# Fitting a nanobody to a metallophosphoesterase

The surface this nanobody covers is mostly helical, with a stretch of loop along one side. It mixes aromatic and aliphatic side chains with charged ones, and it belongs to a metallophosphoesterase from Rhizobiaceae.

Target sequence: MREEHVFAIGDVHGRADLLGPLLATIEDRAAEMEVDFSVVFLGDIIDHGPCSKVALDLVEETLVRTPGSKLILGNHDWFPLRILHELTGSDQDLALDYWISEIGGWATLLSYDFDPETFSVRDLERHFPTSHLDIFRTAANYVELPRHILVHAGLAPDVPLAQQTSRDLMWIREPFLSTPFDFGKVVVHGHSVTRSLRCEIATHRTGIDTGAYETNKLSAIHIKPDGSAAFLQTNSMITCIVEEVDPVYI

Starting nanobody: QVQLVESGGGLVQPGGSLRLSCAASGFTPGLSLNGWYRQAPGKQRELVARFRRGRRPIYADSVKGRFTISGDNAKNTVYLQMNSLKPEDTAVYYCNAILFDLPDLGNYEDYWGQGTQVTVSS

The two are predicted to dock like this:
């Protein structure tokens, strides 16, 4: 059994129409190679795109069906948990309004057939599926592989992995993006959209958020046991096609 | 940095109308125009109307059906249409904006305009 084949998937943002074909291609690829595999979702499953509910259904199914698979919590995935469990009183109402009105939560609520115009903290508490909240509640902060660290946003330079804060793990951009600190492993991350619309390889990091929500390009990295990697990317015009593509070195 | 400028206040007879506007300058990501509050002499500042982009506005009970809040995101401006004005609407009206620290949504700052006087008297 070779659990060393790992496919990490970048920010989904409600694009279940891209995630479904990508997952199917990953399964076909692993079957064709006759290897065992796992899937690691780098987070930001919800918000912006139209099908957040279905995207979470696909994640839940993968976590059950494909042993060793993980969800890493993205900063967008954290909002329902933050509102319900970390805030109280009027702060909950203000944060909910901001999530819905300003940062893409409107589309998430629509995907569940909720009414974003009137949706309340009480509605979130009573009606948001417990199974989907549980996926977020039990999500990992990172996944460590022999030669890679998988994380939503990145790592603070010169901070040991075990001492990284949830804030940095979910939100960091600089100085992580521009500082080639040697963490001892290559950091694979989402959160910051690549400028090339391809996965981007730097000395210390590999960025795989190719902006699926706006570009129709959802990317995965296939990390092989020998430490080499291949890249898959959706190309969606009329039908969604998944292709092996080259990264860009930066 | 962020400044909120109210306009449109004045003296009006009972039953009259006024339209307040609030424009934000020095816009910063994370800033949200929240709405209008008012303060009458000797009273605490109270909510009049909250603007929520795309969502149903919230109104104080005393103004429902008479006041309408709206926004123009392109101009970073929020408006308060005040109809059927009553003497008890006399107050200084303040525009409010909220700046969220996105990594910590419970930590936000209030910004207030200088206020605009509305006086309703016969």
């Amino acid at each position: 059994m070779r659990e060393e084949h790992v496919f990490a998937i970048g920010d989904v943002h409600g694009r279940a129409d891209l995630l479904g074909p990508l997952l199917a291609t990953i399964e076909d690829r692993a079957a064709e190679m006759e290897v065992d595999f796992s899937v690691v979702f780098l987070g930001d499953i919800i918000d912006h795109g139209p099908c957040s509910k279905v995207a979470l259904d696909l994640v839940e199914e993968t976590l059950v069906r494909t042993p060793g698979s993980k969800l890493i919590l993205g900063n967008h995935d954290w909002f329902p948990l933050r509102i319900l469990h970390e805030l109280t009183g009027s702060d909950q109402d203000l944060a909910l309004d901001y999530w819905i009105s300003e940062i893409g939560g409107w589309a998430t609520l629509l995907s569940y057939d909720f009414d974003p115009e009137t949706f309340s903290v009480r509605d979130l508490e009573r009606h948001f599926p417990t199974s989907h909240l549980d996926i977020f509640r039990t999500a990992a902060n990172y996944v460590e592989l022999p030669r890679h660290i998988l994380v939503h946003a990145g790592l603070a330079p010169d901070v040991p992995l075990a001492q990284q804060t949830s804030r940095d793990l979910m939100w960091i951009r600089e100085p992580f993006l521009s500082t080639p600190f040697d963490f001892g492993k290559v950091v694979v991350h989402g959160h910051s959209v690549t400028r090339s619309l391809r996965c981007e390889i730097a000395t210390h990091r590999t960025g795989i958020d190719t902006g699926a929500y706006e570009t129709n390009k959802l990317s995965a990295i296939h990390i092989k046991p020998d430490g080499s990697a291949a890249f898959l990317q959706t190309n969606s015009m009329i039908t969604c096609i998944v292709e092996e593509v080259d990264p860009v070195y930066i | 940095q962020v400044q909120l400028v109210e306009s449109g206040g004045g003296l009006v007879q009972p039953g009259g109308s006024l339209r307040l506007s609030c424009a934000a300058s020095g816009f910063t990501p994370g800033l949200s125009l929240n709405g209008w509050y008012r303060q009458a002499p000797g009273k605490q500042r109270e909510l009049v109307a909250r603007f929520r982009r795309g969502r149903r506005p919230i109104y104080a009970d005393s103004v429902k059906g008479r006041f309408t809040i709206s926004g123009d995101n392109a101009k970073n401006t929020v408006y308060l249409q005040m109809n059927s004005l009553k003497p008890e609407d006399t107050a200084v009206y303040y525009c409010n904006a909220i700046l969220f620290d996105l990594p910590d949504l419970g930590n936000y700052e209030d910004y207030w305009g200088q206020g605009t006087q509305v006086t309703v008297s016969s």

Residues are numbered sequentially along each chain, without an antibody numbering scheme. Every structure and effect described here comes from a computer prediction of the interface, and none is measured. Each step mutates the best design so far and is compared with it.

## 1. R53L

Problem: The binder's Arg53, in CDR2, forms a salt bridge with the target's Glu102, and both packs against and hydrogen-bonds to Ser101. Can leucine take its place?

Solution: The variant is predicted to bind far worse, and the model cannot place it reliably. Leucine has no charge to offer Glu102, which is a likely cause. Arg53 stays.

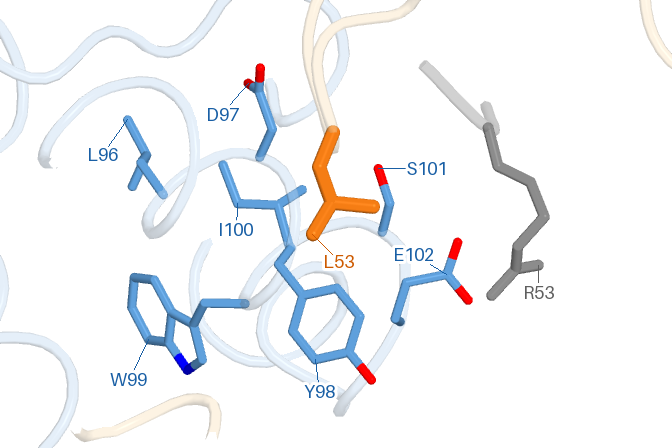
R53L laid onto the earlier pose near the target's Ser101 and Glu102, with the old side chain gray, the new one orange and target residues blue. In every panel, a dashed line is a polar contact in that particular model; the text follows the consensus of the predictions, so the two can differ.

## 2. L105A

Problem: In CDR3, Leu105 rests against the target's Phe79, Ala95 and Tyr98. What happens when it shrinks to alanine?

Solution: The modelled interface deteriorates. Ala105 makes a backbone hydrogen bond to the target's Arg82, but the leucine's packing is gone, and the binder's Ser32 loses touch with Tyr98. A methyl group is probably too small for this hydrophobic patch, so leucine is kept.

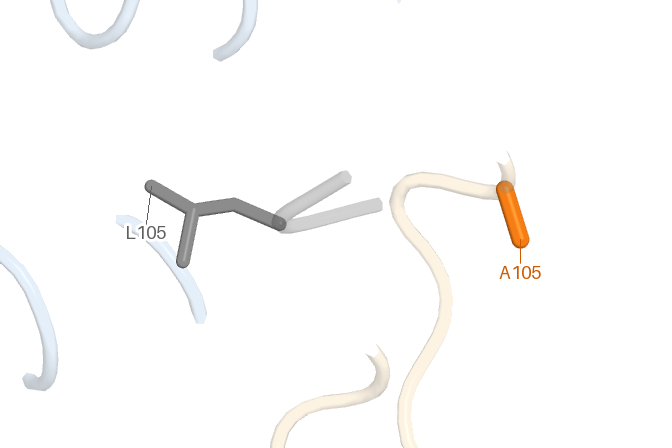
L105A, with the old binder laid onto the new pose and no target residue close enough to draw.

## 3. R52S

Problem: Arg52, in CDR2, lies against the target's Asp97 and forms a salt bridge with it. How does serine compare?

Solution: This design is expected to be a much weaker binder, with no dependable pose. Serine gives up both charge and bulk, and this step cannot tell which matters. The mutation is dropped.

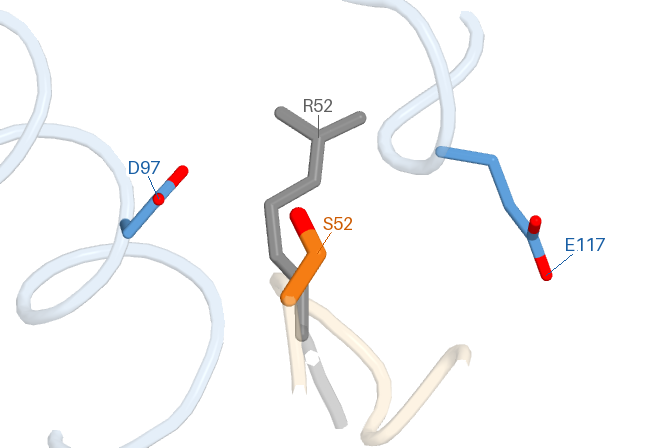
R52S beside the target's Asp97 and Glu117.

## 4. R55S

Problem: CDR2's Arg55 pairs with the target's Asp97, packs against Ile100, Trp106 and Glu117, and hydrogen-bonds to the backbone of Pro116 and Phe119. What does serine do here?

Solution: Predicted binding falls sharply, and the complex no longer has a trustworthy arrangement. Serine is presumably too short to link the helix to the neighbouring loop as arginine does. Arg55 remains.

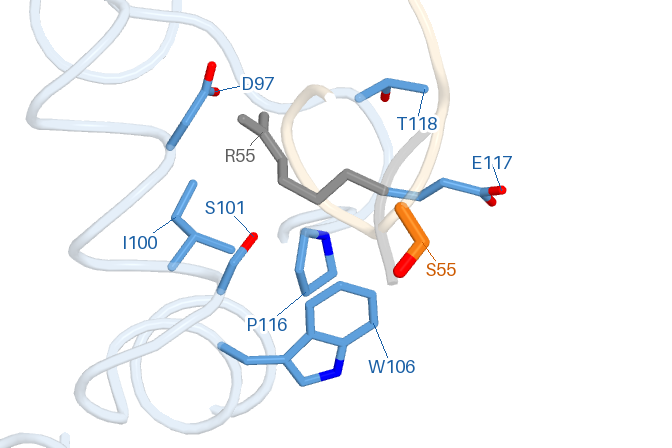
R55S laid onto the earlier pose, among the target's Asp97, Ile100, Trp106 and Pro116.

## 5. S32M

Problem: Ser32, in CDR1, touches the target's Tyr98. What changes with methionine?

Solution: The modelled interface improves, and S32M is carried forward. Met32 reaches the target's Asp97 and Glu102 as well as Tyr98. In CDR3, Phe100 gains contact with the target's Ala95, and Leu105 with Trp78 and Arg82, although the binder's Arg53 loses part of its hold on Ser101. The long, flexible side chain probably fills space that serine leaves empty.

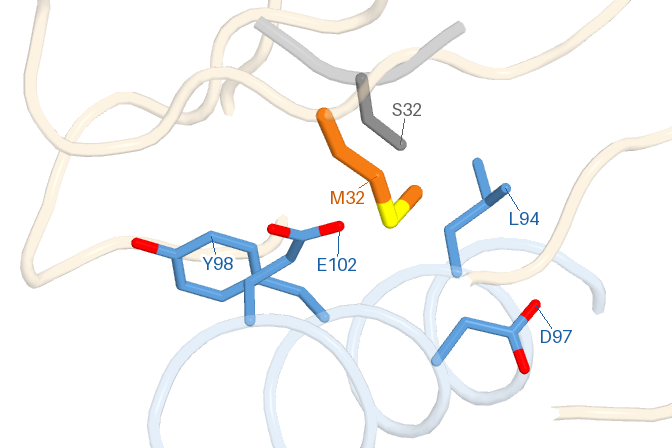
S32M with the target's Asp97, Tyr98 and Glu102.

## 6. G30L+R53Y

Problem: Gly30, in CDR1, makes a backbone hydrogen bond to the target's Tyr98, while Arg53 bonds to Ser101 and pairs with Glu102. What follows from placing leucine at 30 and tyrosine at 53?

Solution: The pair is predicted to bind much worse, and its position on the target is uncertain. Tyrosine cannot form the salt bridge, and leucine may restrict a loop shape that glycine allows. This step cannot separate the two, and neither is kept.

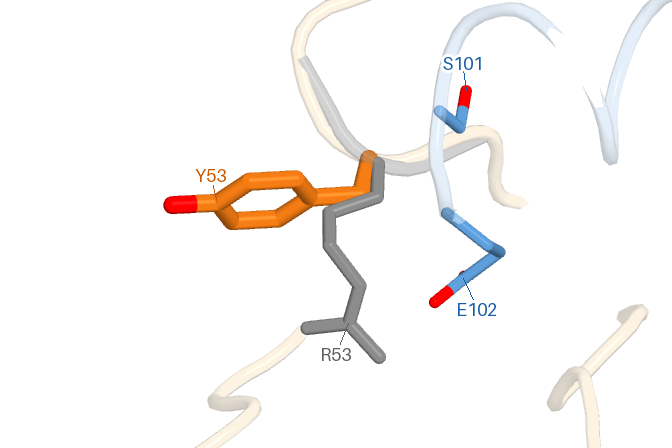
R53Y next to the target's Ser101 and Glu102.

## 7. R53K

Problem: Arg53 holds the target's Glu102 through charge and packing, and Ser101 through a backbone hydrogen bond. Does lysine behave differently?

Solution: Predicted binding is essentially unchanged. Lys53 preserves those contacts and also packs against Ser101, suggesting that either long, positive side chain will serve. The best design so far retains arginine.

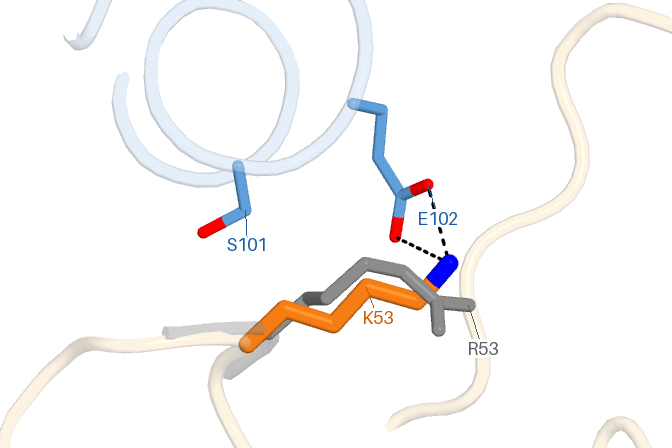
R53K with the target's Ser101 and Glu102.

## 8. F100Y+Y108I

Problem: In CDR3, Phe100 sits against the target's Leu94, Ala95 and Tyr98, while Tyr108 hydrogen-bonds to Asp91 and touches Leu94. How do tyrosine at 100 and isoleucine at 108 fare together?

Solution: The result is expected to be a weaker binder and is set aside. Tyr100 keeps its packing and adds hydrogen bonds to the backbone of Leu94 and Ala95. Ile108 loses the Asp91 bond and only grazes Leu94. That loss may outweigh the gains, though neither mutation is tested alone.

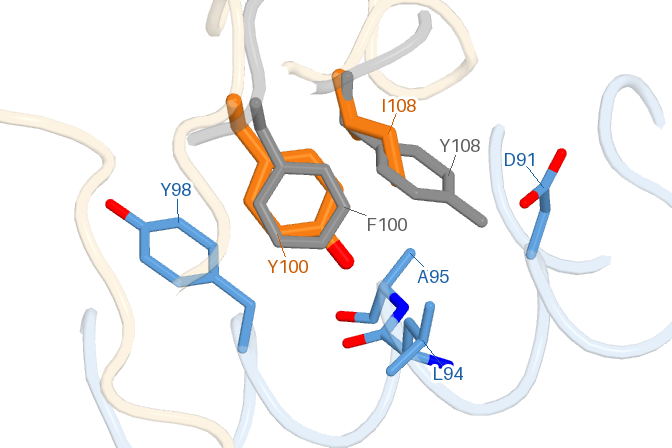
F100Y+Y108I with the target's Asp91, Leu94, Ala95 and Tyr98.

## 9. R53Y

Problem: The binder's Arg53 still engages the target's Ser101 and Glu102. What does tyrosine do on its own?

Solution: The modelled interface deteriorates, so arginine stays. Tyr53 keeps the backbone bond to Ser101 but loses Glu102, while the binder's Tyr108 picks up packing against Asp91. The missing charge is again the likely cause. The drop is smaller than in step 6, suggesting that G30L adds harm there.

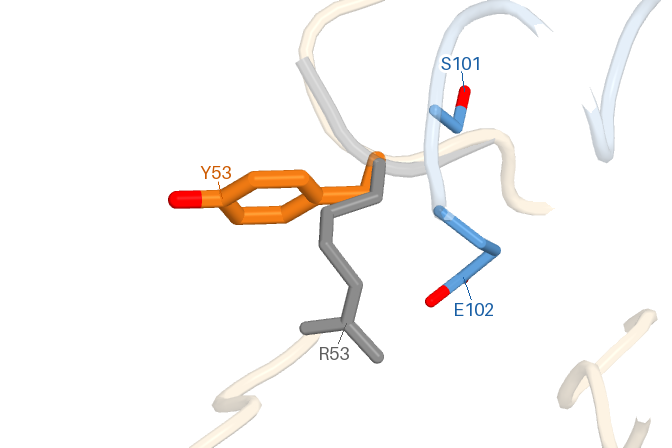
R53Y beside the target's Ser101 and Glu102.

## 10. P29W+R55F

Problem: Pro29, in CDR1, just brushes the target's Tyr98, while Arg55 links Asp97 to the backbone of Pro116 and Phe119. What is the effect of tryptophan at 29 and phenylalanine at 55?

Solution: This variant is predicted to bind far worse and is discarded. Trp29 finds the target's Trp171, and Phe55 packs against Ile100, Ser101, Trp106, Pro116 and Glu117. However, Arg55's polar bonds vanish, the binder's Arg52 lets go of Asp97, and Arg53 loses its bond to Ser101. Packing seems a poor substitute for this network, though either mutation could contribute.

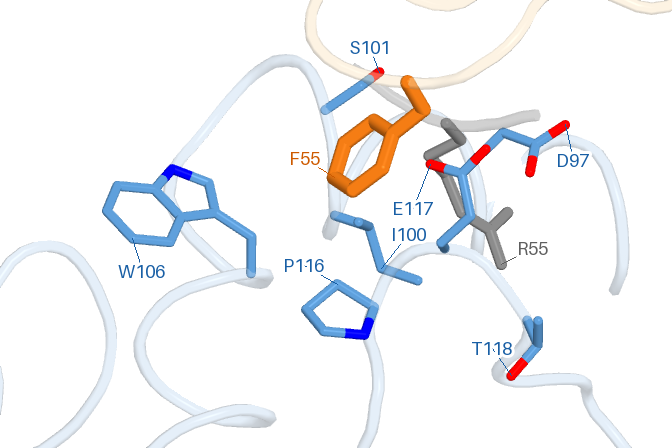
R55F among the target's Asp97, Ile100, Trp106, Pro116 and Glu117.

## 11. R53Y+R56Y

Problem: In CDR2, Arg53 pairs with the target's Glu102, and Arg56 makes a backbone-to-backbone hydrogen bond with Glu117. What if both become tyrosine?

Solution: A much weaker binder is expected, and no reliable pose emerges. The drop exceeds that of R53Y alone, so R56Y appears to add to it, perhaps by removing another positive charge near acidic residues. Both arginines stay.

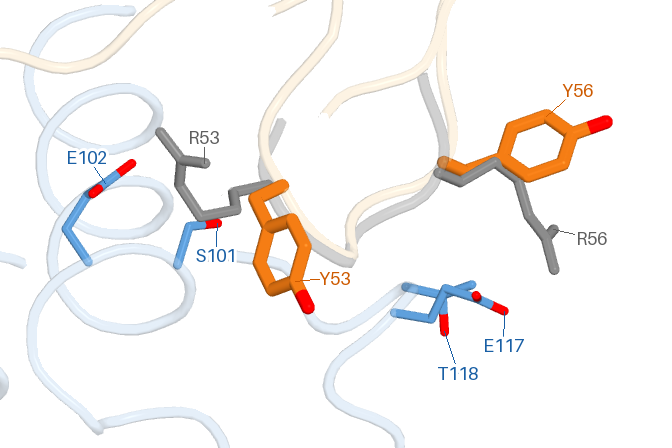
R53Y+R56Y with the target's Ser101, Glu102, Glu117 and Thr118.

## 12. I98L

Problem: The binder's Ile98, in CDR3, has no consistent contact with the target. Does leucine make a difference?

Solution: The modelled interface holds about level. Leu98 does reach the target's Leu94, but this extra hydrophobic contact apparently adds little. Isoleucine is retained.

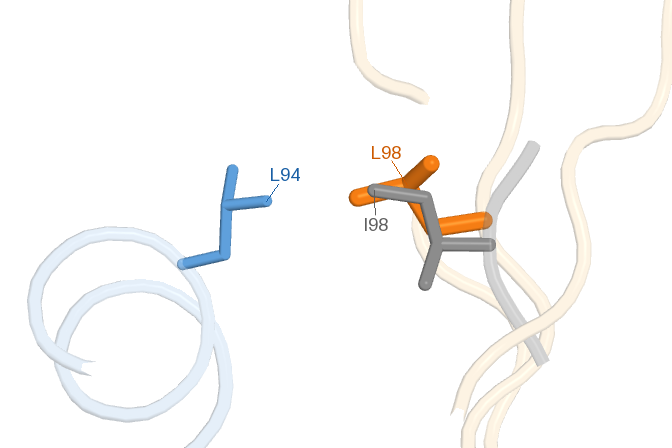
I98L beside the target's Leu94.

## 13. R52I

Problem: The binder's Arg52 offers the target's Asp97 both packing and a salt bridge. How does isoleucine compare?

Solution: The design is predicted to bind better, and R52I is carried forward. Ile52 packs against Asp97 without the salt bridge. The binder's Tyr108 gains packing with Asp91, while Arg55 loses it with Glu117 and Phe100 with Ala95.

Set beside serine in step 3, this suggests that position 52 needs bulk more than charge, although that step predates Met32. The binder's Arg50 and Arg55 already pair with Asp97, so another arginine may be redundant.

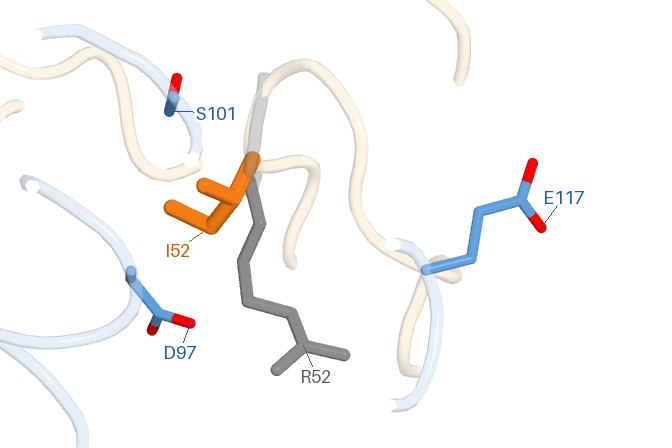
R52I with the target's Asp97, Ser101 and Glu117.

## 14. R53K+G54Y

Problem: Arg53 bonds to the target's Ser101 and Glu102, while its CDR2 neighbour Gly54 only skims Trp106, Pro116 and Glu117. What do lysine at 53 and tyrosine at 54 do together?

Solution: A stronger binder is expected, and both mutations join the best design so far. Lys53 keeps the Glu102 salt bridge and trades the Ser101 hydrogen bond for packing. Tyr54 lies against Trp106 and makes a backbone-to-backbone bond with Glu117, while the binder's Leu105 loses contact with Arg82.

R53K alone is neutral in step 7, so the new aromatic contact is a plausible source of the gain, but G54Y is not tested separately.

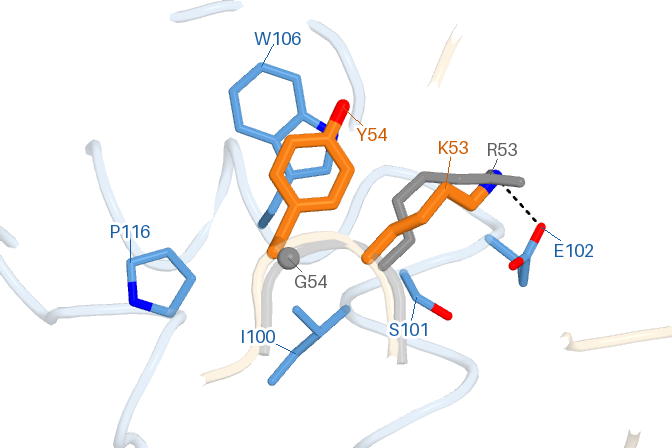
R53K+G54Y with the target's Ser101, Glu102, Trp106 and Pro116.

## 15. R50H+F100D

Problem: Arg50, in CDR2, forms a salt bridge with the target's Asp97, and CDR3's Phe100 packs against Leu94 and Tyr98. Can histidine at 50 and aspartate at 100 fill these roles?

Solution: The modelled interface deteriorates severely, leaving no convincing pose. Histidine is shorter than arginine and mostly uncharged, while aspartate brings a charge to a hydrophobic patch. Either could be responsible, and both are dropped.

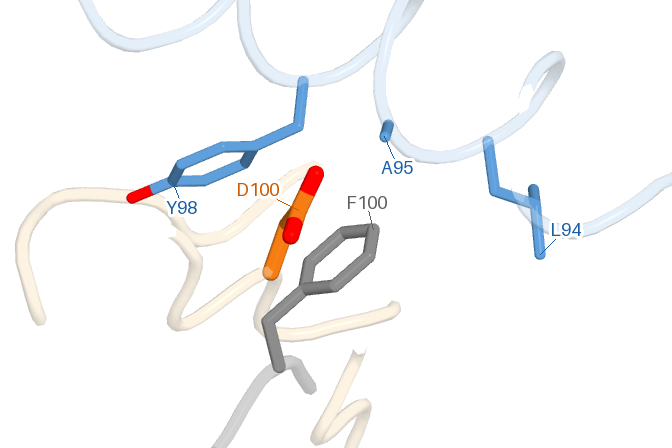
F100D laid onto the earlier pose, near the target's Leu94, Ala95 and Tyr98.

## 16. R55N

Problem: The binder's Arg55 pairs with the target's Asp97, touches Ile100 and bonds to the backbone of Pro116 and Phe119. Can asparagine do the same?

Solution: It is predicted to bind far worse, and the model settles on no clear placement. Asparagine can donate hydrogen bonds, but probably lacks the reach and charge needed here. Arginine stays.

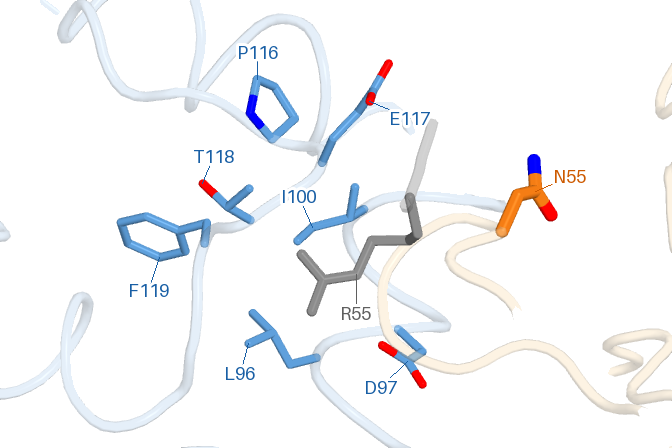
R55N among the target's Asp97, Ile100, Pro116 and Phe119.

## 17. R55H

Problem: Arg55 spans the gap between the target's Asp97 and the loop carrying Pro116 and Phe119. How does histidine fare there?

Solution: The expected result is a much weaker binder, so Arg55 is kept. His55 hydrogen-bonds to Asp97 and packs against it and Ile100, but the salt bridge and both loop bonds disappear. The binder's Arg56 also loses packing with Glu117. New contacts from Tyr54 to the target's Ser101 and from Leu102 to Trp171 apparently cannot compensate.

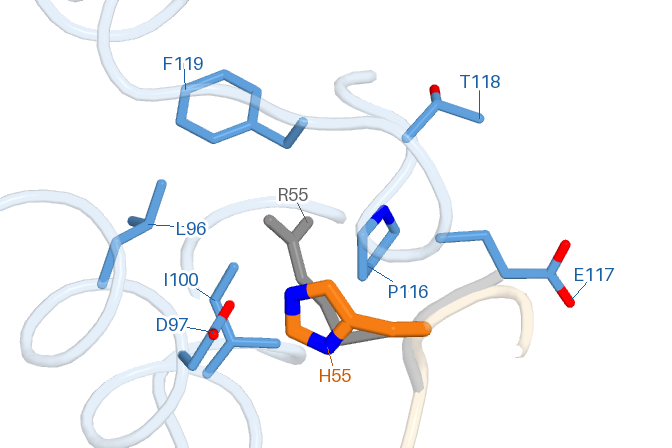
R55H among the target's Asp97, Ile100, Pro116 and Phe119.

## What this target wants from a binder

The best design overall comes from step 14 and carries S32M+R52I+R53K+G54Y. It is predicted to bind far better than the starting nanobody, and its interface is modelled with confidence.

Final nanobody: QVQLVESGGGLVQPGGSLRLSCAASGFTPGLMLNGWYRQAPGKQRELVARFIKYRRPIYADSVKGRFTISGDNAKNTVYLQMNSLKPEDTAVYYCNAILFDLPDLGNYEDYWGQGTQVTVSS

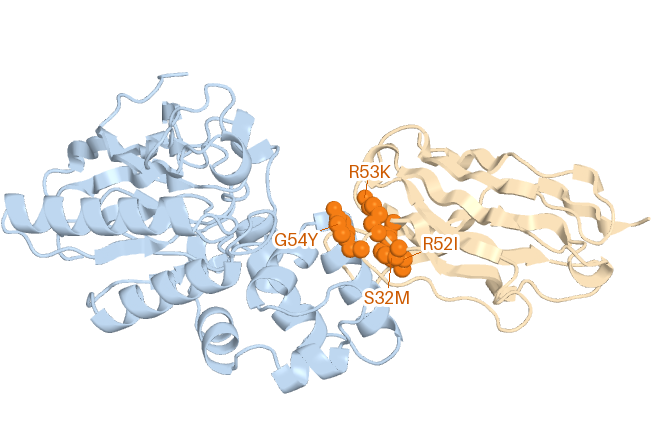
The whole final complex, with the target pale blue, the binder pale orange and the side chains of S32M+R52I+R53K+G54Y as orange spheres.

The predictions favor well-placed positive charges in CDR2. Arg55 ties the target's Asp97 to the backbone of Pro116 and Phe119, and every variant that replaces it fares far worse. Position 53 suits arginine or lysine, facing the target's Glu102. The binder's Arg50 and Arg56 form further salt bridges with Asp97 and Glu117, though neither is mutated alone.

Around these charges, the predictions favor side chains that fill space: methionine at 32, isoleucine at 52 and probably tyrosine at 54, against the target's Trp106. In CDR3, Leu105 and Phe100 cover the hydrophobic patch around the target's Tyr98, and Tyr108 bonds to Asp91. The binder's Pro103 and Asp104 add untested contacts, with Arg167 and Trp171 and with Arg82 respectively.

The changes to avoid, according to the predictions, are replacing Arg55, removing the charge at 53, and shrinking position 52 to serine or 105 to alanine.